The target is an HMA domain-containing protein from an unclassified Maribacter.

Target sequence: MSNSILRQDVVEKNTSIEHNQRTSTAIVGIDGMACQEGCADKIGLNLQNTPGVIAAEVSYEKKEALVKFNPEVVSIAELESVITSTKVKTYVYSINSITIKE

Starting nanobody, numbered sequentially along the chain: QVQLVESGGGLVQAGDSLRVSCAGSGFFSSLLLLGWFRQAPGKEREFVASIIYTGSTLYADSVRGRFTISRDNAESMMYLQMNSLKPEDTAVYYCAASLTVTRERYKEEEYDYWGQGTQVTVSS

Backbone model:
């Protein structure tokens, strides 16, 4: 039992249907960033270090994060928490919008 | 790619309760914003209630305290429990959804997917 389950996870049978492999992309509107280097880059680093996040780009100019992630590993609520809990001095980050791209 | 189908409408008497349901297909758990709107004969469609991915709810003043919105991602369902129904609640009820949530979730233009509606009639 246990070995079969683990081997199935490793065998990459999901790649045989890889045309529909799931990654999700979220665009998250962020209020409260003051600059690229201090705020946006720190949020981006924290997102990139989150299990399940495949890629993250945070733009101060656009006031948003573009996050590619595995929805089986990390949820939208967890991504939101990473952003809002990021600490840079006295800055407070909040989310004004979230869009899922399909 | 997302389809929404309402059910559970019908004819009830004033004071009765009724639950309408919205069945979703496709990527239902990715629908961050879900809502109910209604349209009475000869009137514009109006906001009733919404629920977002956090569970946070918003209600029109006319239904606050009487209606309860809920969602069940495991079953791909949204519900509207309507208690203490009044004749003015008579309308076609529409479920609606979006992959985007903003602070203006009471507005129709924030919703991209719509069901066909279910009729609720409340007789006096």
């Amino acid at each position: 039992m246990s070995n079969s389950i683990l081997r199935q996870d490793v065998v990459e049978k999901n790649t045989s249907i890889e045309h529909n492999q799931r990654t999700s992309t979220a665009i998250v509107g962020i209020d409260g960033m003051a600059c690229q280097e201090g705020c946006a880059d720190k949020i981006g680093l924290n997102l990139q270090n989150t299990p399940g996040v495949i890629a993250a780009e945070v733009s101060y100019e656009k006031k948003e994060a573009l996050v590619k992630f595995n929805p089986e590993v990390v949820s939208i609520a967890e991504l939101e928490s990473v952003i809002t809990s990021t600490k840079v001095k006295t800055y407070v980050y909040s989310i004004n919008s979230i869009t899922i791209k399909e | 790619q997302v389809q929404l189908v309402e059910s559970g409408g019908g004819l009830v008497q004033a004071g009765d309760s009724l639950r309408v349901s919205c069945a979703g297909s496709g990527f239902f758990s990715s629908l961050l914003l879900l809502g109910w709107f209604r349209q009475a004969p000869g009137k514009e469609r109006e906001f009733v209630a919404s629920i977002i991915y956090t569970g946070s709810t918003l209600y029109a003043d006319s239904v606050r305290g009487r209606f309860t919105i809920s969602r069940d991602n495991a079953e791909s369902m949204m519900y509207l429990q309507m208690n203490s129904l009044k004749p003015e609640d008579t309308a076609v009820y529409y479920c609606a959804a979006s992959l985007t949530v903003t602070r203006e979730r009471y507005k129709e233009e924030e919703y991209d997917y719509w069901g066909q509606g279910t009729q609720v009639t409340v007789s006096s």

All structures and binding changes here come from computer prediction, not from laboratory measurement.

## Variant 1

Problem: The nanobody takes S to K at position 30 (CDR1), Y to W at 53 (CDR2), and V to I at 101 and R to Y at 103 (CDR3). Its S30 grazes target I100, and its Y53 lies against target I76, E80 and I98, hydrogen-bonding to E80. Its V101 pairs backbones with target I98, while its R103 salt-bridges target D31 and contacts I95 and N96. What happens to predicted binding?

Solution: It weakens, so the starting design remains the template, our best so far. No reliable pose emerges, and no single swap can be blamed.

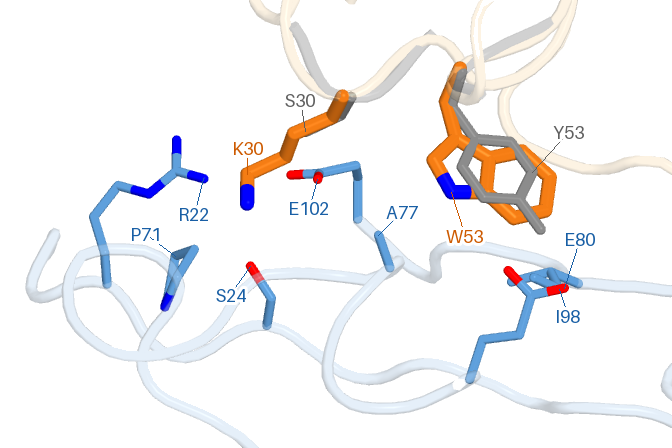
Y to W at 53 and S to K at 30, overlaid on the template's pose near target E80, I98 and E102, with old side chains gray, new ones orange and target residues blue. The close-ups each come from a single predicted structure, whose polar contacts are dashed; the text goes by what most predictions agree on, which may be fewer bonds.

## Variant 2

Problem: CDR3 takes T to N at position 100, V to L at 101, T to S at 102 and R to S at 103. These residues line target N96 to T99, with binder T100 hydrogen-bonded to T99. Is the target predicted to be bound less tightly?

Solution: Yes, less tightly, and the pose is uncertain. Losing the charge that pairs with target D31 may contribute.

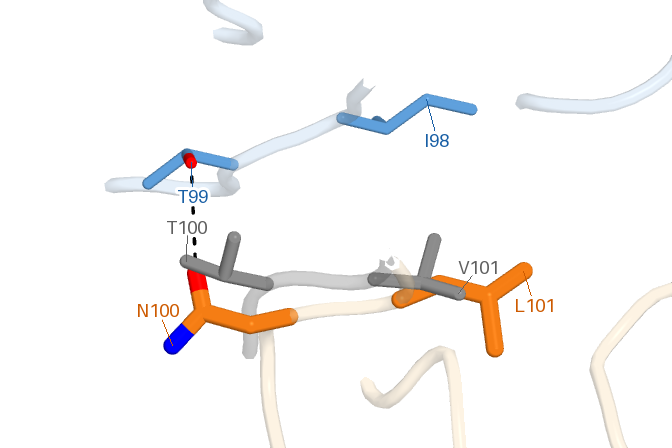
V to L at 101 and T to N at 100, beside target I98 and T99.

## Variant 3

Problem: The only swap is T to L at position 100, where threonine touches and hydrogen-bonds to target T99. How does predicted affinity compare with the template's?

Solution: It falls short, with no dependable pose. Leucine is bulkier and has no hydroxyl, so this site probably prefers a small polar side chain.

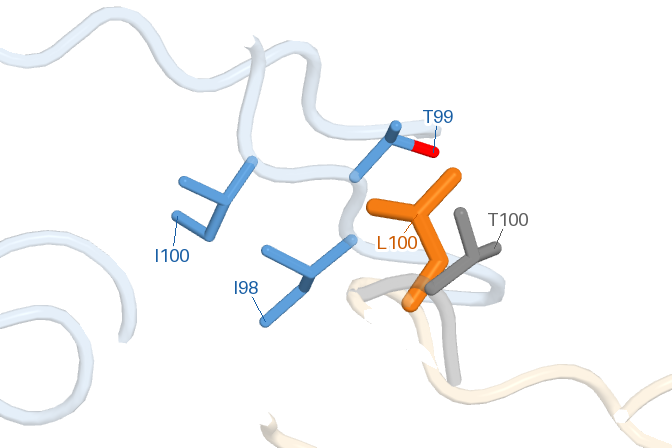
T to L at 100, overlaid on the template's pose beside target I98, T99 and I100.

## Variant 4

Problem: The swaps are L to H at position 32, Y to F at 53, T to S at 100 and T to I at 102. Binder L32 rests on target I98 and I100, Y53 and T100 make the hydrogen bonds already described, and T102 skims target N96 and S97. The effect on modelled binding?

Solution: The swaps impair it and leave the pose unresolved. Polar histidine may suit the isoleucines poorly, though its effect is not isolated.

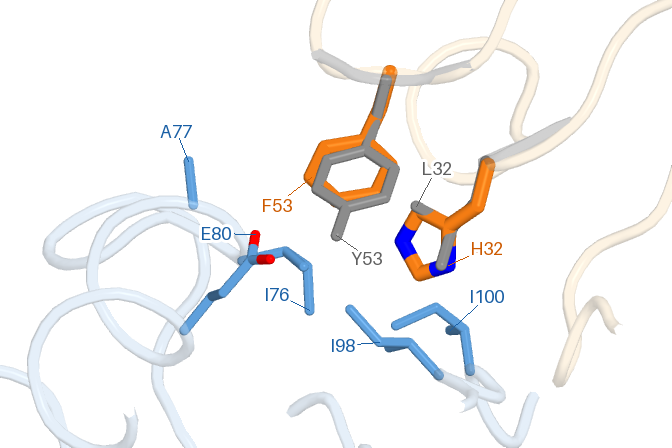
Y to F at 53 and L to H at 32, overlaid on the template's pose near target E80, I98 and I100.

## Variant 5

Problem: Next come F to H at position 27, L to G at 32, Y to D at 53 and V to L at 101. Binder F27 touches target E102, and the others all contact target I98. Should we expect looser binding?

Solution: Yes, and the model cannot place the binder reliably. Plausibly, glycine gives up hydrophobic contact while aspartate repels target E80.

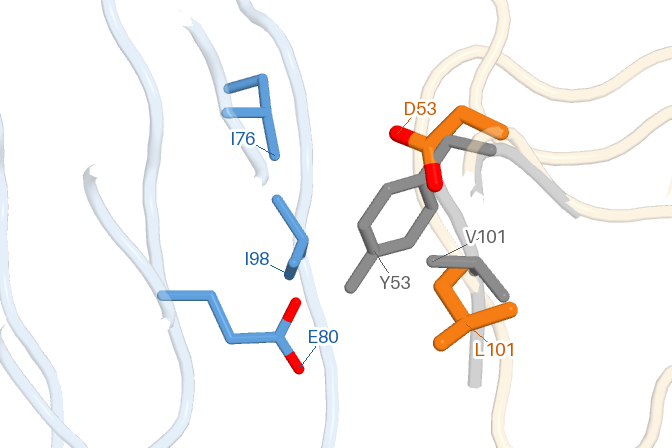
Y to D at 53 and V to L at 101, overlaid on the template's pose near target I76, E80 and I98.

## Variant 6

Problem: CDR2 takes T to N at position 54 and S to R at 56. Binder T54 brushes target E80, and S56 has no stable contact. How does predicted affinity compare?

Solution: It far exceeds the template's, and both swaps are kept. Binder N54 lightly touches target A77 and E80, Y53 gains contact with target A77, and V101 now nestles against target I98. Binder R56 has no steady partner here, although its charge may suit the nearby glutamate.

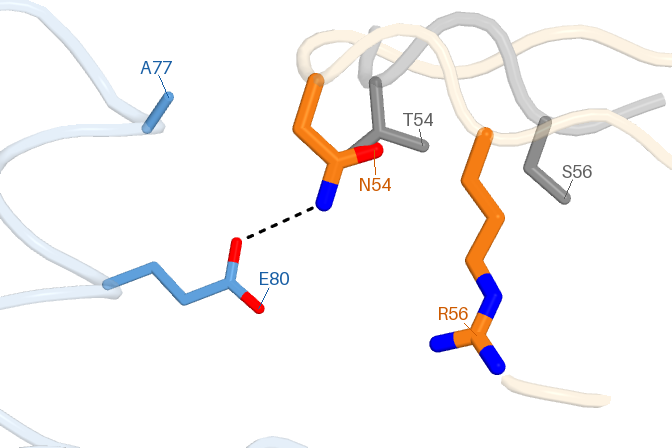
T to N at 54 and S to R at 56, near target A77 and E80.

## Variant 7

Problem: The swaps are Y to R at position 53 and N to K at 54, both facing target A77 and E80. What becomes of predicted binding?

Solution: It drops sharply, with no trustworthy pose. Extra positive charge near target E80 apparently cannot replace the ring and amide.

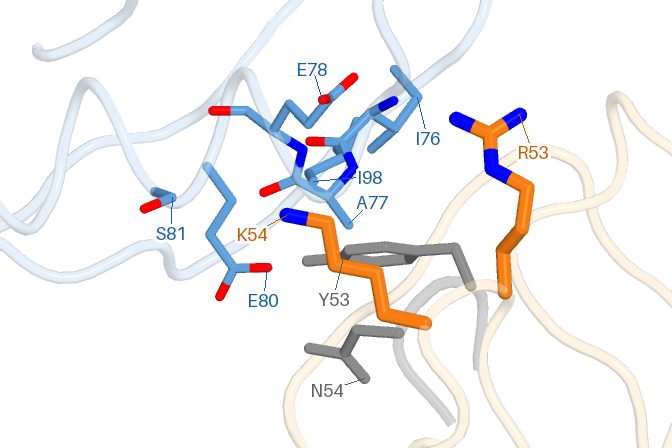
Y to R at 53 and N to K at 54, overlaid on the template's pose near target I76, A77 and E80.

## Variant 8

Problem: CDR3 takes Y to V at position 106, which has no lasting target contact. Is weaker binding predicted?

Solution: No, stronger, and this becomes the template. The valine makes no steady contact either, though binder S30 settles against target I100. The contacts do not really explain the gain.

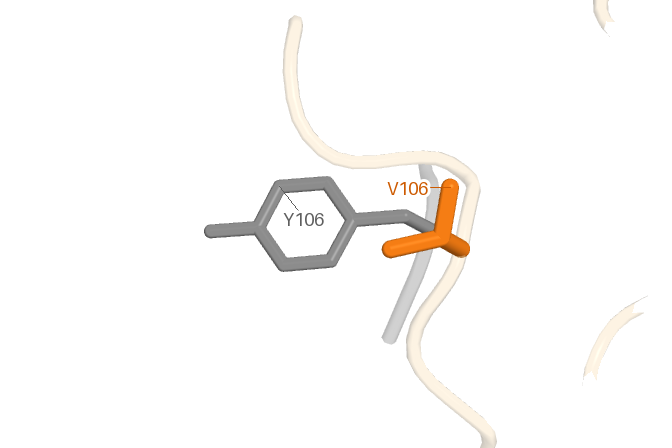
Y to V at 106, with no target residue close enough to draw.

## Variant 9

Problem: The swaps are Y to G at position 53 and R to S at 103. The tyrosine covers target I76, A77, E80 and I98, while the arginine bonds to target D31, S94 and the I95 backbone. How does modelled affinity compare?

Solution: It falls far short, and the pose is uncertain. Two likely anchors disappear together, so their shares are unknown.

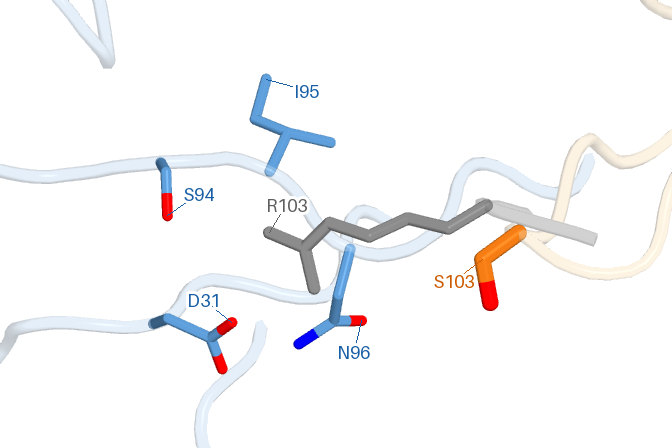
R to S at 103, overlaid on the template's pose near target D31, S94, I95 and N96.

## Variant 10

Problem: This variant has S to I at position 29, Y to Q at 53, N to F at 54 and T to S at 100. Binder S29 grazes target R22, Y53 and N54 face target E80, and T100 bonds to target T99. The predicted effect?

Solution: Binding suffers greatly, and no pose is convincing. Losing the ring at 53 is one possible cause among several.

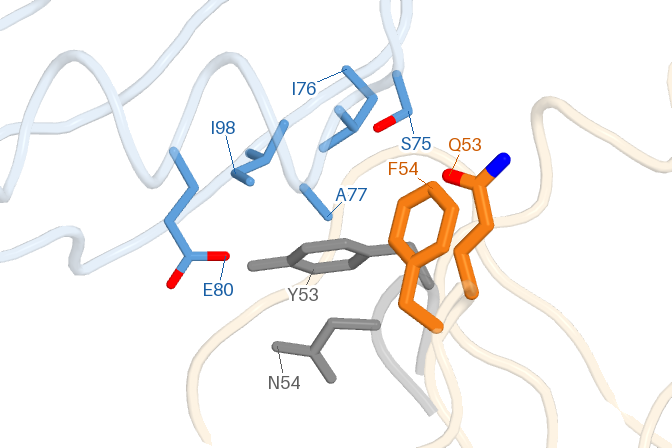
Y to Q at 53 and N to F at 54, overlaid on the template's pose near target I76, A77 and E80.

## Variant 11

Problem: Here we have S to W at position 30, L to W at 32, L to K at 99 and T to Y at 100. The old residues cover target I98 to I100, and binder L99 pairs backbones with target I100 and touches E102. Is the modelled grip looser?

Solution: Yes, much looser, without a reliable pose. The large rings may crowd the target's strand.

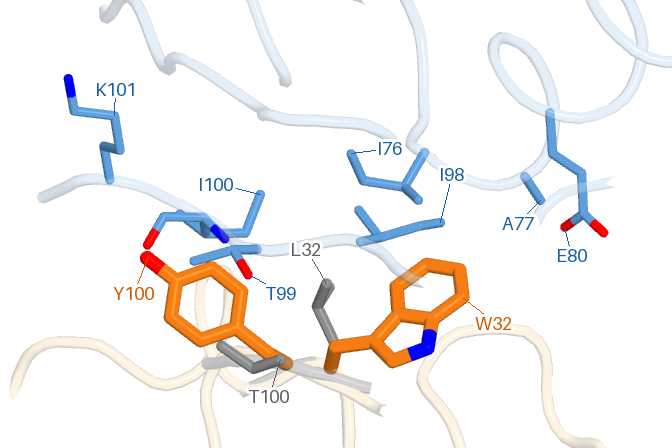
L to W at 32 and T to Y at 100, overlaid on the template's pose near target I98, T99 and I100.

## Variant 12

Problem: CDR1 takes only S to L at position 29, where serine just reaches target R22. How does predicted affinity compare?

Solution: It is far lower, and the pose shifts. The leucine finds no steady partner. Binder F28 meets target R22 and P71, and binder L31 meets target F69, but binder S30, L32 and T100 lose their respective packing against target I100, I98 and T99. A greasy side chain here seems to favor a poorer arrangement.

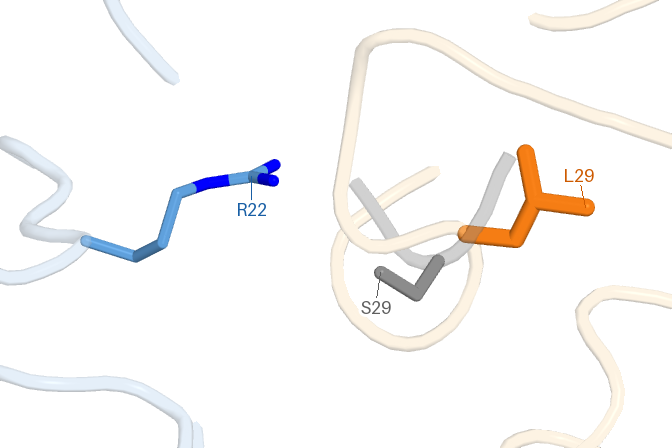
S to L at 29, near target R22.

## Variant 13

Problem: The swaps are L to V at position 58, L to R at 99, E to D at 104 and E to K at 110. Only binder L99 steadily contacts the target, at I100 and E102. What happens to predicted binding?

Solution: It improves, and all four swaps enter the template. Binder R99 keeps leucine's contacts and adds a salt bridge to target E102, while binder F27 leaves that glutamate and T100 loses packing against target T99. The bridge may help, but the other swaps could too.

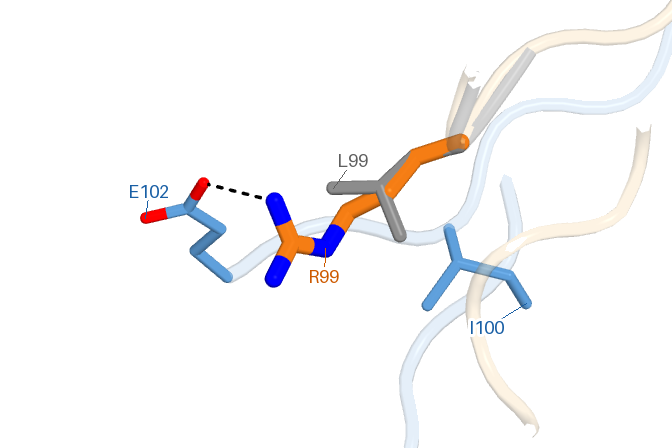
L to R at 99, beside target I100 and E102.

## Variant 14

Problem: We try N to S at position 54, lightly touching target A77 and E80, and R to L at 99, bridged to target E102. Is weaker binding expected?

Solution: Yes, much weaker. Serine has no steady contact, and leucine keeps the backbone bond but loses the salt bridge and packing against target I100. Either swap could be responsible.

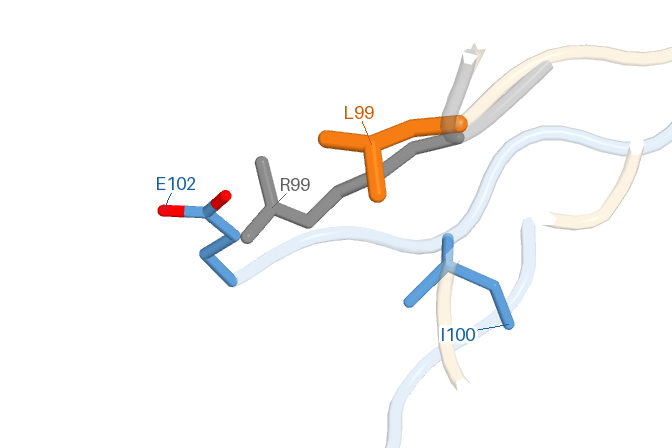
R to L at 99, beside target I100 and E102.

## Variant 15

Problem: The swaps are S to G at position 29, S to K at 30, R to S at 56 and R to L at 99. Binder S29 is free and S30 touches target I100. In this template, the arginines salt-bridge target E80 and E102 respectively. How does predicted affinity compare?

Solution: It matches closely, and the template stays. Binder K30 still touches target I100, but both bridges vanish. Either they are dispensable or the CDR1 swaps compensate.

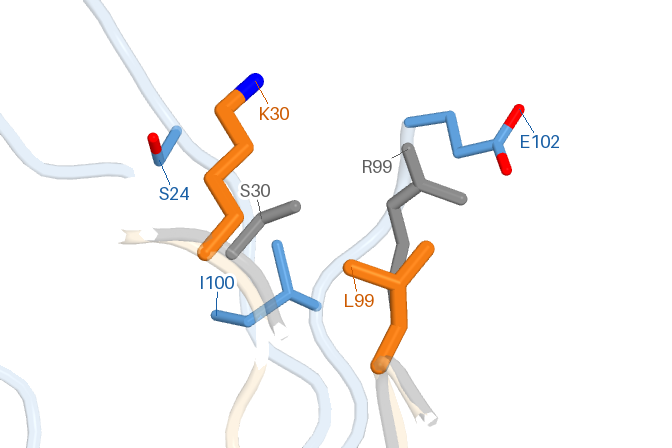
R to L at 99 and S to K at 30, near target S24, I100 and E102.

## Variant 16

Problem: The sole swap is Y to F at position 53, whose ring meets target I76, A77 and I98 and whose hydroxyl bonds to E80. The effect on modelled binding?

Solution: A large loss. Phenylalanine still covers the patch but cannot hydrogen-bond to target E80, which strongly suggests that the hydroxyl matters.

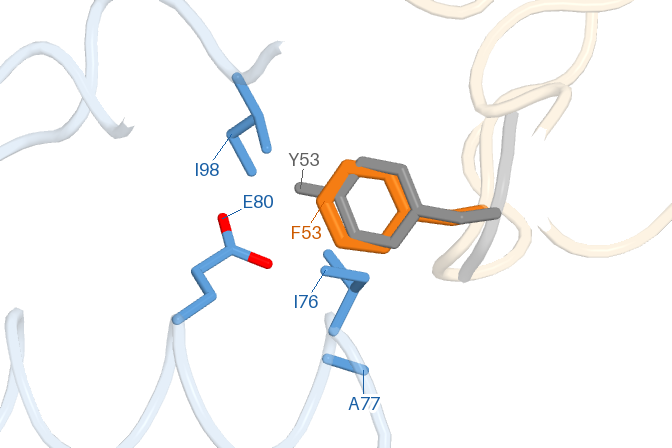
Y to F at 53, among target I76, A77, E80 and I98.

## Variant 17

Problem: The same tyrosine is swapped differently, Y to L at position 53. Is the target predicted to be held less tightly?

Solution: Yes, far less, and the pose becomes uncertain. Leucine offers neither ring nor hydroxyl, so hydrophobicity alone seems insufficient.

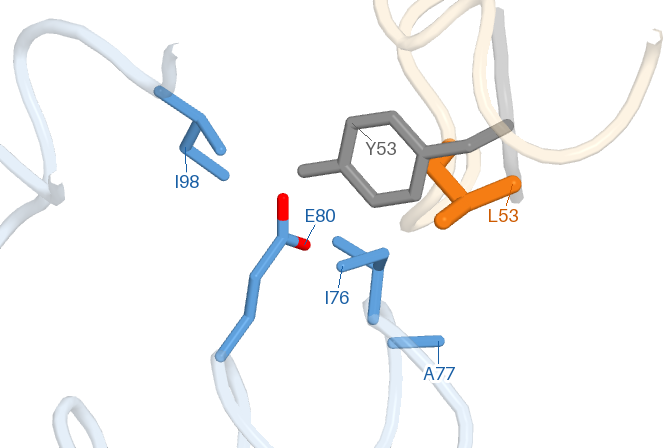
Y to L at 53, overlaid on the template's pose among target I76, A77, E80 and I98.

## Variant 18

Problem: CDR1 takes S to D at position 29, currently without a stable contact. How does predicted affinity compare?

Solution: It outperforms the template and replaces it. The aspartate salt-bridges target R22, which binder F27 now also touches. Complementary charge probably explains why aspartate helps where leucine hurts.

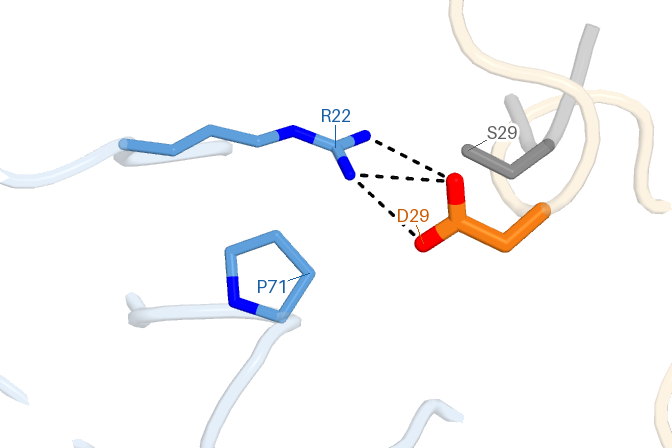
S to D at 29, near target R22 and P71.

## Variant 19

Problem: R to L at position 99 is tried alone. In this template, the arginine touches and pairs backbones with target I100, without bridging to E102. What happens to predicted binding?

Solution: It weakens, so arginine stays. Leucine keeps those contacts, while binder F27 moves from target R22 to E102 and binder S30 hydrogen-bonds to that glutamate. Arginine's advantage may lie in overall charge or loop positioning, but the contacts leave this open.

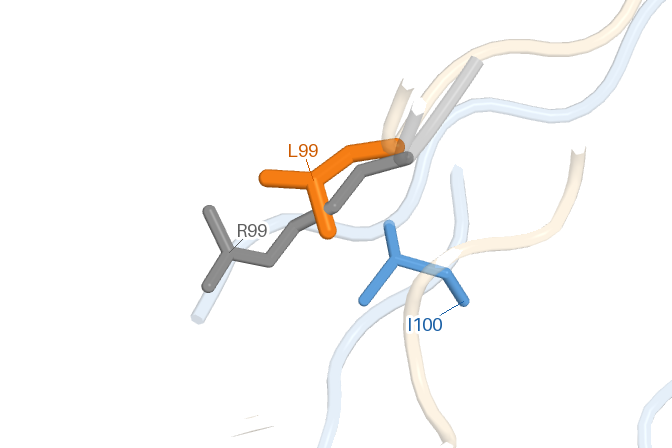
R to L at 99, beside target I100.

## What this target wants

The best design is variant 18, with a confidently modelled interface and far better predicted binding than the start. It carries binder D29, N54, R56, V58, R99, D104, V106 and K110.

Final sequence: QVQLVESGGGLVQAGDSLRVSCAGSGFFDSLLLLGWFRQAPGKEREFVASIIYNGRTVYADSVRGRFTISRDNAESMMYLQMNSLKPEDTAVYYCAASRTVTRDRVKEEKYDYWGQGTQVTVSS

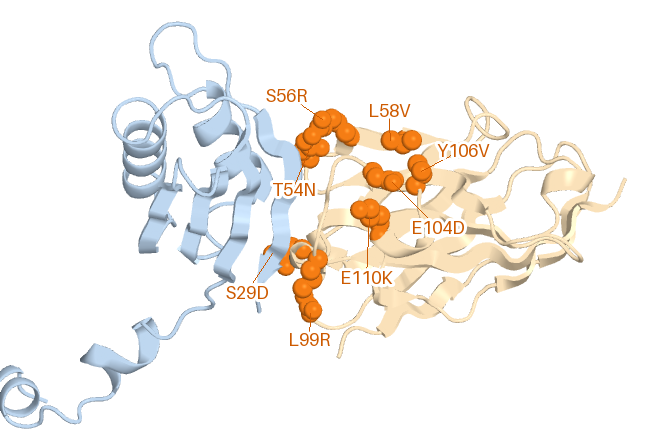
The final complex, with the target pale blue, the binder pale orange and side chains changed from the start as orange spheres.

The predictions favor a CDR3 that runs along the target's strand, with binder positions 99 and 101 pairing backbones with target I100 and I98. They prefer arginine to leucine at 99, and threonine at 100 for its hydrogen bond to target T99. Binder R103 pairs with target D31, though it is never swapped alone.

Above all, they favor tyrosine at binder position 53, its ring against target I76, A77 and I98 and its hydroxyl bonded to E80. In the final model, binder N54 also hydrogen-bonds to that glutamate, and binder L32 covers the neighboring isoleucines. An aspartate at 29 complements target R22.

The predictions discourage replacing binder Y53, even with phenylalanine, putting leucine at 29 or 100, and loading several large rings against the target's strand.